# Minibinder variants against a putative pterin-4-alpha-carbinolamine dehydratase

The target was a putative pterin-4-alpha-carbinolamine dehydratase from Actinomycetes.

Target sequence: MLSDDEVARALQDLTGWTGDARSISRTWTVKGFNGAVQLANVVAWAANRANHHPDIRIHDYKCVTVTSLTHDEGGTTEHDLALARRLNGILDA

Starting binder sequence: SLEEELERRIREKLKGEDPKEVEKIVLMFKAMASNDMEVAKDFAEFILENGYPTEEEFEAFLVRFVKKLD

Modelled complex:
């Protein structure tokens, strides 16, 4: 489990992600609801391949918030940061 | 069905791989098919062309899908 300071340093290189030792999250805004659902599907497929599963929330019609923590550790770990890097590489490409 | 045919072809393509890993790919394909058969077809074609993907190859597949959302 990472400290607040360790997470803060890691997030400096992770565009759009915020959080602390408890969890990290990012929100994407897309054109409409169908786009939000498809983006959530992409996140789910990446999570399944990585065998690390975040919370995925579709909200406000066209927004998707992904929140990641490692439940066994009760907070943010390197697994959560790795997932965030992968998602940025896929979704911001 | 198209889903059943594509599953059969995926299994044939991957027959030399670890059976546990093949089942993971097949389950992922079926999950895609339950949501959107177009995505499932694209994934099946990707597997049929490339075989069992590396993480980099799988991420590249997802990048292409995200670009189609544009």
């Amino acid at each position: 489990m990472l400290s607040d300071d360790e997470v803060a340093r890691a997030l400096q290189d992770l565009t759009g992600w915020t959080g602390d030792a408890r969890s990290i999250s990012r929100t994407w805004t897309v054109k409409g609801f169908n786009g939000a659902v498809q983006l959530a599907n992409v996140v789910a497929w990446a999570a399944n391949r990585a065998n690390h599963h975040p919370d995925i929330r579709i909200h406000d019609y066209k927004c998707v918030t992904v929140t990641s923590l490692t439940h066994d550790e009760g907070g943010t770990t390197e697994h959560d940061l790795a997932l965030a890097r992968r998602l940025n590489g896929i979704l911001d490409a | 069905s198209l889903e059943e045919e594509l599953e059969r072809r995926i299994r044939e393509k991957l027959k030399g791989e670890d059976p546990k890993e093949v089942e993971k790919i097949v389950l992922m394909f079926k999950a895609m098919a339950s949501n959107d058969m177009e995505v499932a077809k694209d994934f099946a074609e990707f597997i049929l062309e490339n075989g069992y993907p590396t993480e980099e190859e799988f991420e590249a597949f997802l990048v292409r899908f995200v670009k189609k959302l544009d």

All structures and changes in binding described here were computed, not measured.

## Ile32, Asp54 and Trp67

When the binder received isoleucine in place of Met32, aspartate in place of Thr54 and tryptophan in place of Lys67, the predicted complex was weaker. Met32 in helix 2 had made no steady contact, while loop residue Thr54 and helix 4 residue Lys67 had grazed target Arg49 and Ala93, respectively. The variant could not be placed reliably, leaving the loss unexplained.

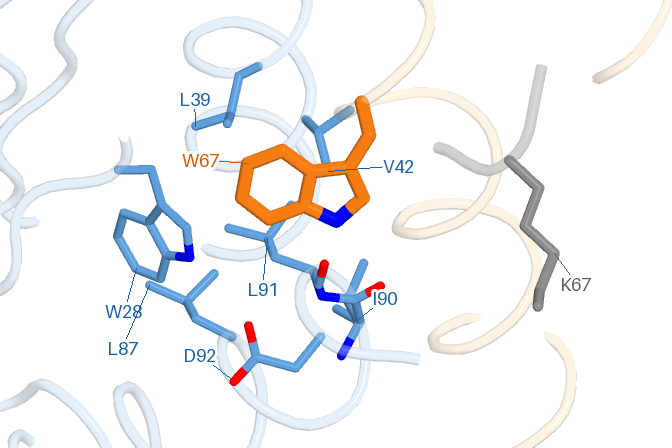
Tryptophan (orange) in place of Lys67 (gray), overlaid on the earlier pose near target Ile90, Leu91 and Asp92 (blue). Here and below, any dashes link polar atoms that lie close in one sampled model; the text goes by what most predictions agree on, which may be fewer bonds.

## Glu35

With glutamate in place of Asn35, predicted binding was better. The asparagine, in helix 2, had lacked a steady partner. Glutamate lay against target Asn34 and hydrogen-bonded to it and to the backbone of target Gly35, probably thanks to its longer reach. Binder Ser34 also gained a hydrogen bond to target Asn34. This variant became the current lead.

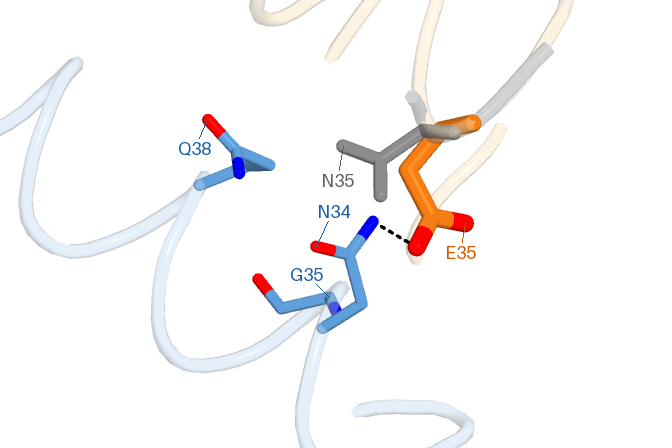
Glutamate in place of Asn35 near target Asn34, Gly35 and Gln38, with the old binder overlaid on the new pose.

## Leu28 and Asp55

Given leucine in place of Met28 and aspartate in place of Glu55, the binder was expected to bind worse. Met28 in helix 2 had rested on target Val42, and Glu55 in helix 4 had contacted target Trp45 and formed salt bridges with target Arg49 and Arg86. Either shorter side chain may have fitted less well, but no dependable structure emerged.

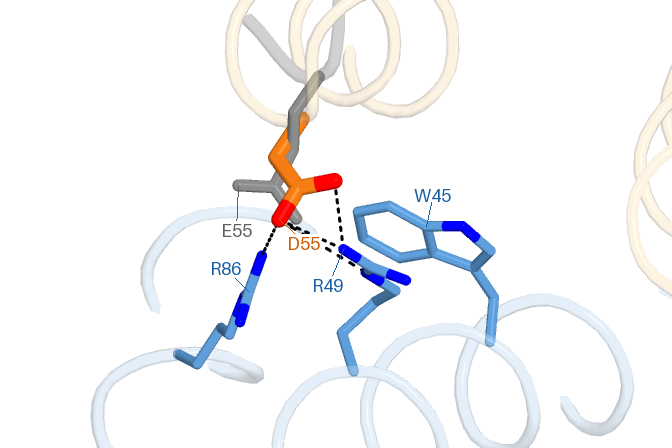
Aspartate in place of Glu55, with target Trp45, Arg49 and Arg86.

## Leu28

Leucine in place of Met28, on its own, was predicted to destabilize binding. The binding geometry was uncertain, but branched leucine may have been unable to reproduce flexible methionine's fit against target Val42.

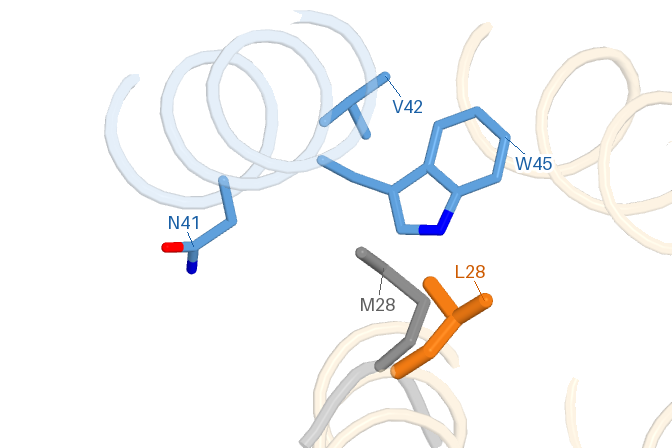
Leucine in place of Met28, with target Asn41, Val42 and Trp45.

## Arg67

When arginine was introduced in place of Lys67, the modelled complex was about as tight as before. Both positively charged residues hydrogen-bonded to the backbone of target Ala93, so the exchange apparently added nothing. The current lead kept lysine.

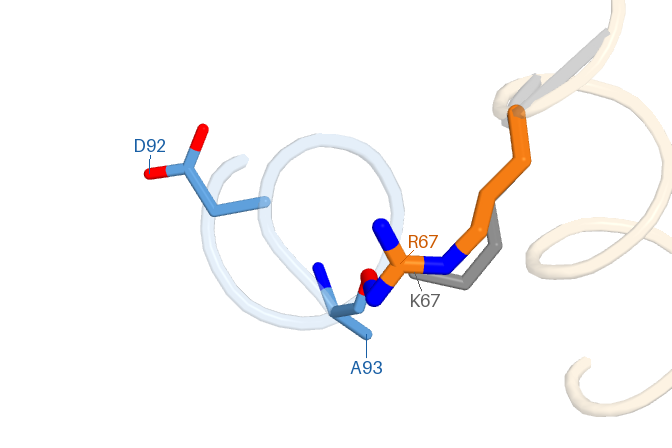
Arginine in place of Lys67, with target Asp92 and Ala93.

## Arg63 and Lys70

With arginine in place of Val63 and lysine in place of Asp70, predicted binding was worse. Val63 in helix 4 had sat against target Ala93, while the terminal Asp70 had only brushed target Thr29 and Lys31. A bulky, charged arginine may have suited that small nonpolar contact poorly, though the variant gave no trustworthy structure to confirm this.

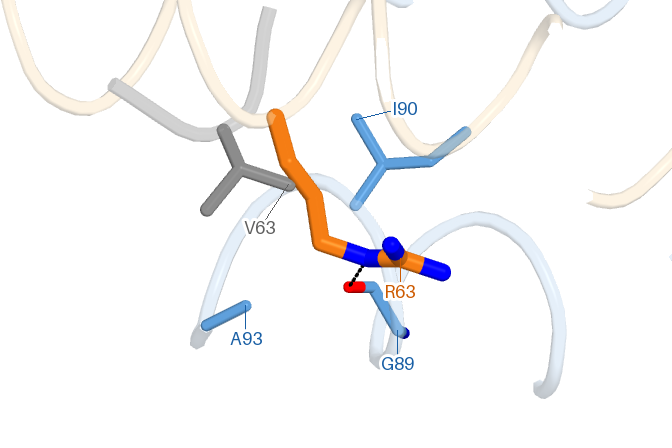
Arginine in place of Val63, with target Gly89, Ile90 and Ala93.

## Leu34

Given leucine in place of Ser34, the binder was expected to bind less well. Leucine's side chain could not replace the hydrogen bond from this helix 2 position to target Asn34, and it only skimmed target Gln38. Binder Glu35 also lost its bond to the backbone of target Gly35, suggesting that the serine supported a small polar network.

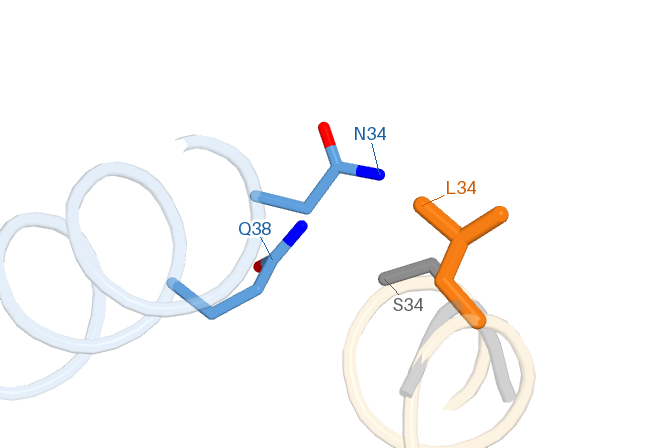
Leucine in place of Ser34, with target Asn34 and Gln38.

## Asp35

Aspartate in place of Glu35 was predicted to be strongly destabilizing for binding. The variant could not be positioned with confidence. Aspartate kept the charge but was one carbon shorter, which suggested that the hydrogen bonds to target Asn34 and Gly35 depended on reach.

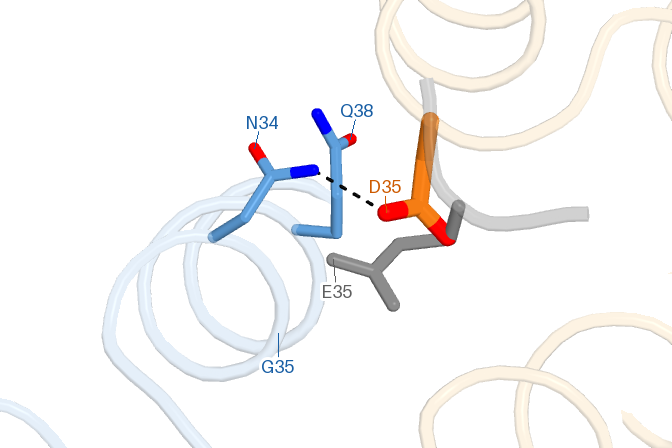
Aspartate in place of Glu35, with target Asn34, Gly35 and Gln38.

## Ile28, Glu34 and Asp55

When the binder received isoleucine in place of Met28, glutamate in place of Ser34 and aspartate in place of Glu55, the predicted complex was weaker. The edits put at risk the packing against target Val42, a hydrogen bond to target Asn34 and the salt bridges to target Arg49 and Arg86. No reliable structure showed which had suffered.

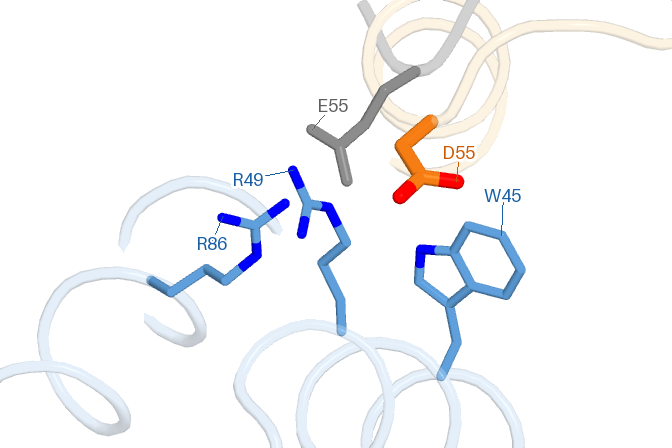
Aspartate in place of Glu55, with target Trp45, Arg49 and Arg86.

## Glu24

With glutamate in place of Lys24, predicted binding was far better. The lysine, in helix 2, had made no lasting contact, whereas glutamate lay against target Trp45 and formed a salt bridge with target Arg49. Reversing the charge probably turned a repulsion from that arginine into an attraction. Binder Glu55 and Glu59 also gained packing against target Arg49 and Ile90, respectively. This variant became the current lead.

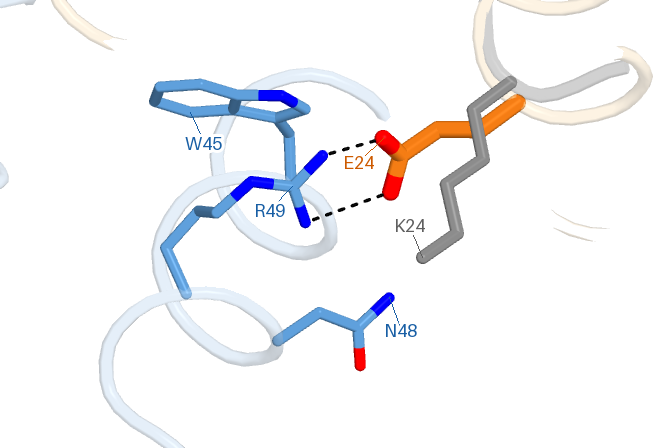
Glutamate in place of Lys24, with target Trp45, Asn48 and Arg49.

## Thr35 and Asp55

Given threonine in place of Glu35 and aspartate in place of Glu55, the binder was expected to bind worse. The short threonine lost the hydrogen bonds to target Asn34 and Gly35, and binder Ser34 lost its bond too. Asp55 kept both salt bridges but no longer packed against target Trp45 or Arg49. Either edit could have contributed.

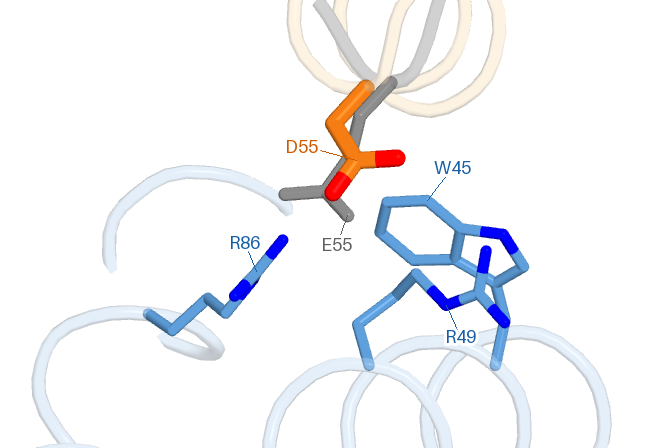
Aspartate in place of Glu55, with target Trp45, Arg49 and Arg86.

## Gly28, Trp52 and Leu65

Glycine in place of Met28, tryptophan in place of Tyr52 and leucine in place of Phe65 were together predicted to destabilize binding severely. Glycine removed a side chain that had met target Asn41 and Val42, and may have loosened helix 2. Phe65 in helix 4 had covered target Gln38 and Val42, while loop residue Tyr52 had hardly reached target Arg49. Lost packing was a plausible cause, although the new geometry was uncertain.

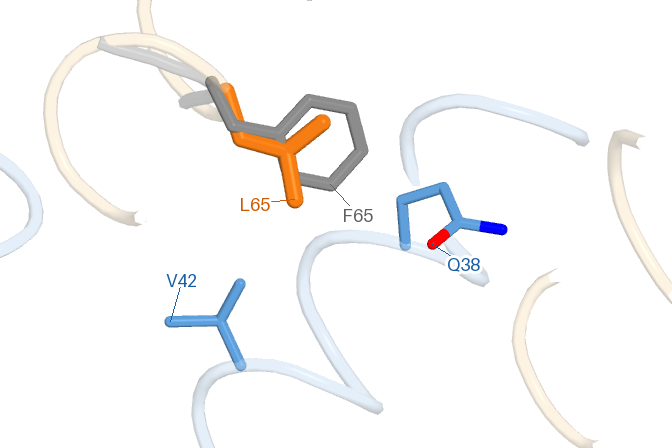
Leucine in place of Phe65, with target Gln38 and Val42.

## Asp55 and Lys70

When the binder received aspartate in place of Glu55 and lysine in place of Asp70, the predicted complex was tighter. Asp70 had only grazed target Lys31, but Lys70 formed a salt bridge with target Asp92 and a hydrogen bond to the backbone of target Leu91. Asp55 kept only the salt bridge to target Arg49. The terminal gains may have outweighed the losses, though neither edit was tested alone. Both entered the current lead.

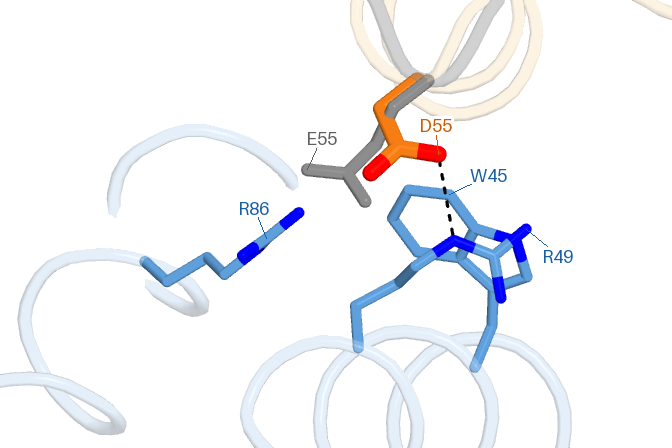
Aspartate in place of Glu55, with target Trp45, Arg49 and Arg86.

## Ile58, Leu68 and Asp70

With isoleucine in place of Phe58, leucine in place of Lys68 and aspartate in place of Lys70, predicted binding was far worse. In helix 4, Ile58 still met target Trp45, and Leu68 gained a backbone hydrogen bond to target Lys31. However, the terminal bonds to target Leu91 and Asp92 disappeared, as did packing by binder Met28 and Ala31. New salt bridges to target Arg49 and Arg86 apparently did not compensate.

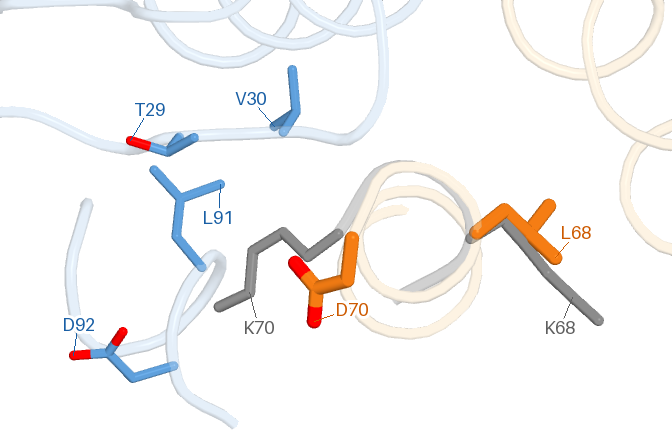
Aspartate in place of Lys70 and leucine in place of Lys68, with target Thr29, Val30, Leu91 and Asp92.

## Leu28 in the Glu24, Asp55 and Lys70 background

Given leucine in place of Met28, the current lead was again expected to bind worse. Leucine kept contact with target Asn41 but traded target Val42 for Trp45, and binder Glu35 lost its bond to the backbone of target Gly35. These losses seemed to outweigh new contacts made by binder Glu24 and Asp55.

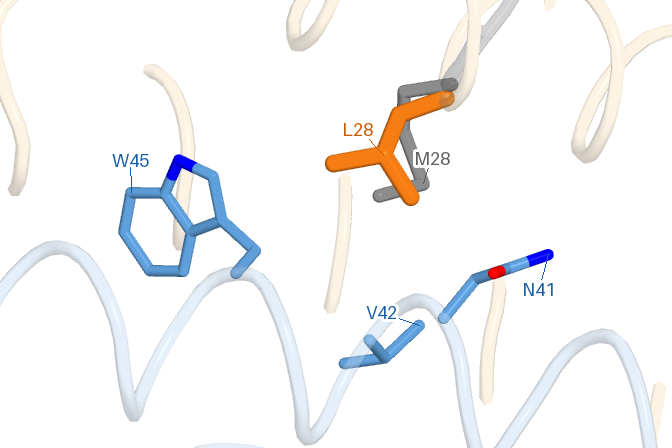
Leucine in place of Met28, with target Asn41, Val42 and Trp45.

## Ser35, Tyr67 and Asp70

Serine in place of Glu35, tyrosine in place of Lys67 and aspartate in place of Lys70 were together predicted to be highly destabilizing for binding. No credible structure resulted. Lys67 had scarcely contacted target Ala93, so the likelier cause was the loss of two polar anchors, one at target Asn34 and Gly35, the other at target Leu91 and Asp92.

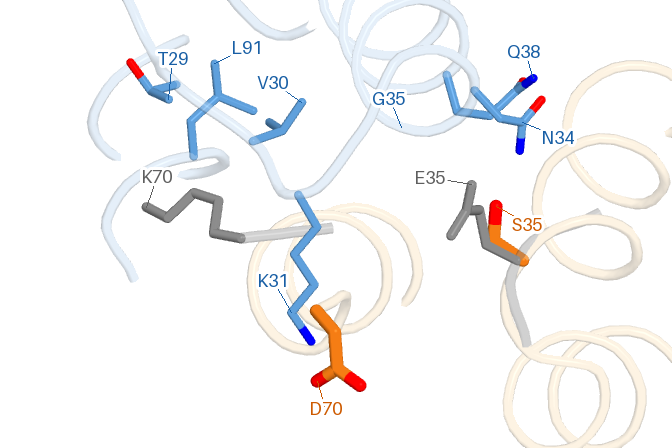
Aspartate in place of Lys70 and serine in place of Glu35, overlaid on the earlier pose near target Lys31, Asn34, Gly35 and Leu91.

## Leu28, Val58 and Met70

When the binder received leucine in place of Met28, valine in place of Phe58 and methionine in place of Lys70, the predicted complex was tighter. Met70 exchanged lysine's polar bonds for hydrophobic packing against target Trp28, Leu39 and Leu91. Position 28 shifted from target Asn41 and Val42 to target Trp45, which Val58 still contacted. Binder Glu24 lost its packing on that ring, while binder Glu21 gained a salt bridge to target Arg49. Since Leu28 alone had twice been unfavorable, the benefit probably came from the other edits or the combination. All three entered the current lead.

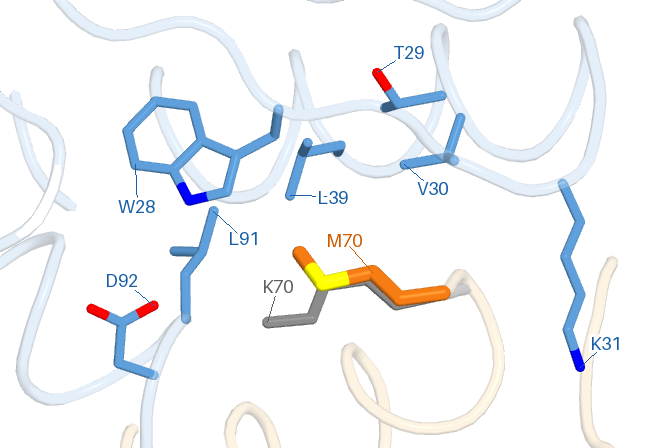
Methionine in place of Lys70, with target Trp28, Leu39, Leu91 and Asp92.

## Glu31 and Met58

With glutamate in place of Ala31 and methionine in place of Val58, predicted binding was worse. Met58 kept the contact with target Trp45, and Glu31 in helix 2 stayed against target Gln38 while adding a hydrogen bond to target Asn41. Binder Ser34 and Glu35, however, lost their bonds to the target's Asn34 and Gly35 patch, perhaps because the larger side chains shifted the helix.

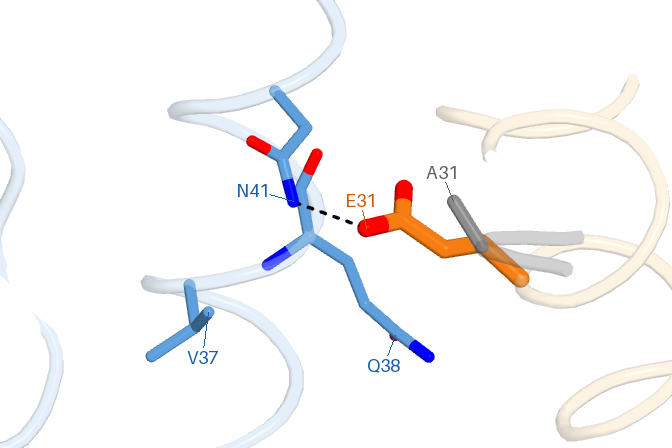
Glutamate in place of Ala31, with target Val37, Gln38 and Asn41.

## Leu24 and Glu55

Given leucine in place of Glu24 and glutamate in place of Asp55, the binder was expected to bind far worse. Position 24 made only glancing contacts before and after. Glu55 preserved the packing and the salt bridge to target Arg86 but lost the bridge to target Arg49. Weaker attraction to that arginine may have mattered, though the contacts did not fully explain so large a drop.

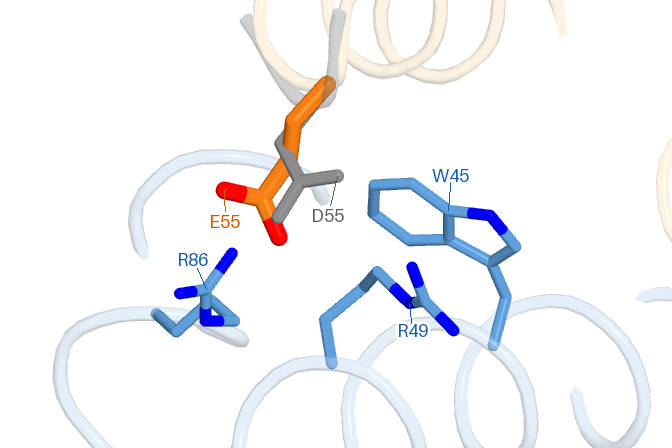
Glutamate in place of Asp55, with target Trp45, Arg49 and Arg86.

## The best design and what the predictions favored

The best design carried Glu24, Leu28, Glu35, Asp55, Val58 and Met70. Its interface was modelled with confidence, and it was predicted to bind far better than the starting binder.

Final binder sequence: SLEEELERRIREKLKGEDPKEVEEIVLLFKAMASEDMEVAKDFAEFILENGYPTDEEVEAFLVRFVKKLM

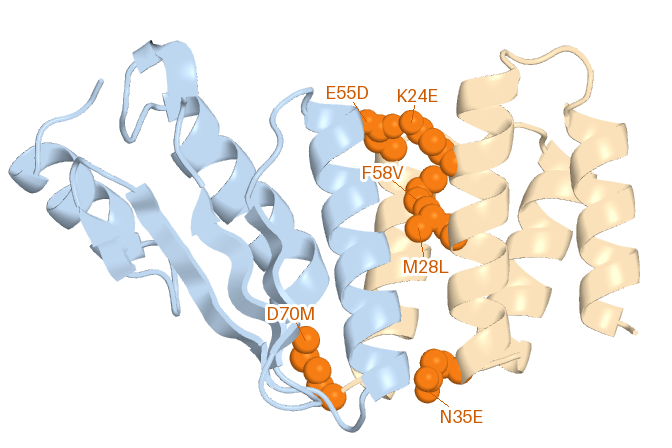
The final complex, with the target pale blue, the binder pale orange and side chains that differ from the start as orange spheres.

The predictions favored a nonpolar face on helix 4, where binder Leu62, Val63, Phe65, Val66 and Leu69 covered the surface around target Gln38, Val42, Ile90 and Leu91. Binder Leu28 and Val58 met target Trp45, and Met70 extended the packing to target Trp28 and Leu39. Methionine or lysine at position 70 appeared preferable to aspartate, although each was tested only alongside other edits.

They also favored acidic side chains near target Arg49 and Arg86, supplied by binder Glu21, Glu24, Asp55 and Glu59. At target Asn34 and Gly35, they favored serine at binder position 34 and glutamate's full length at position 35.

The predictions argued against lysine at binder position 24, leucine at 34 and shorter side chains at 35. Leucine at 28 was unfavorable as a single edit. Large charged residues in place of binder Ala31 or Val63 also looked best avoided, though that evidence came only from combined edits.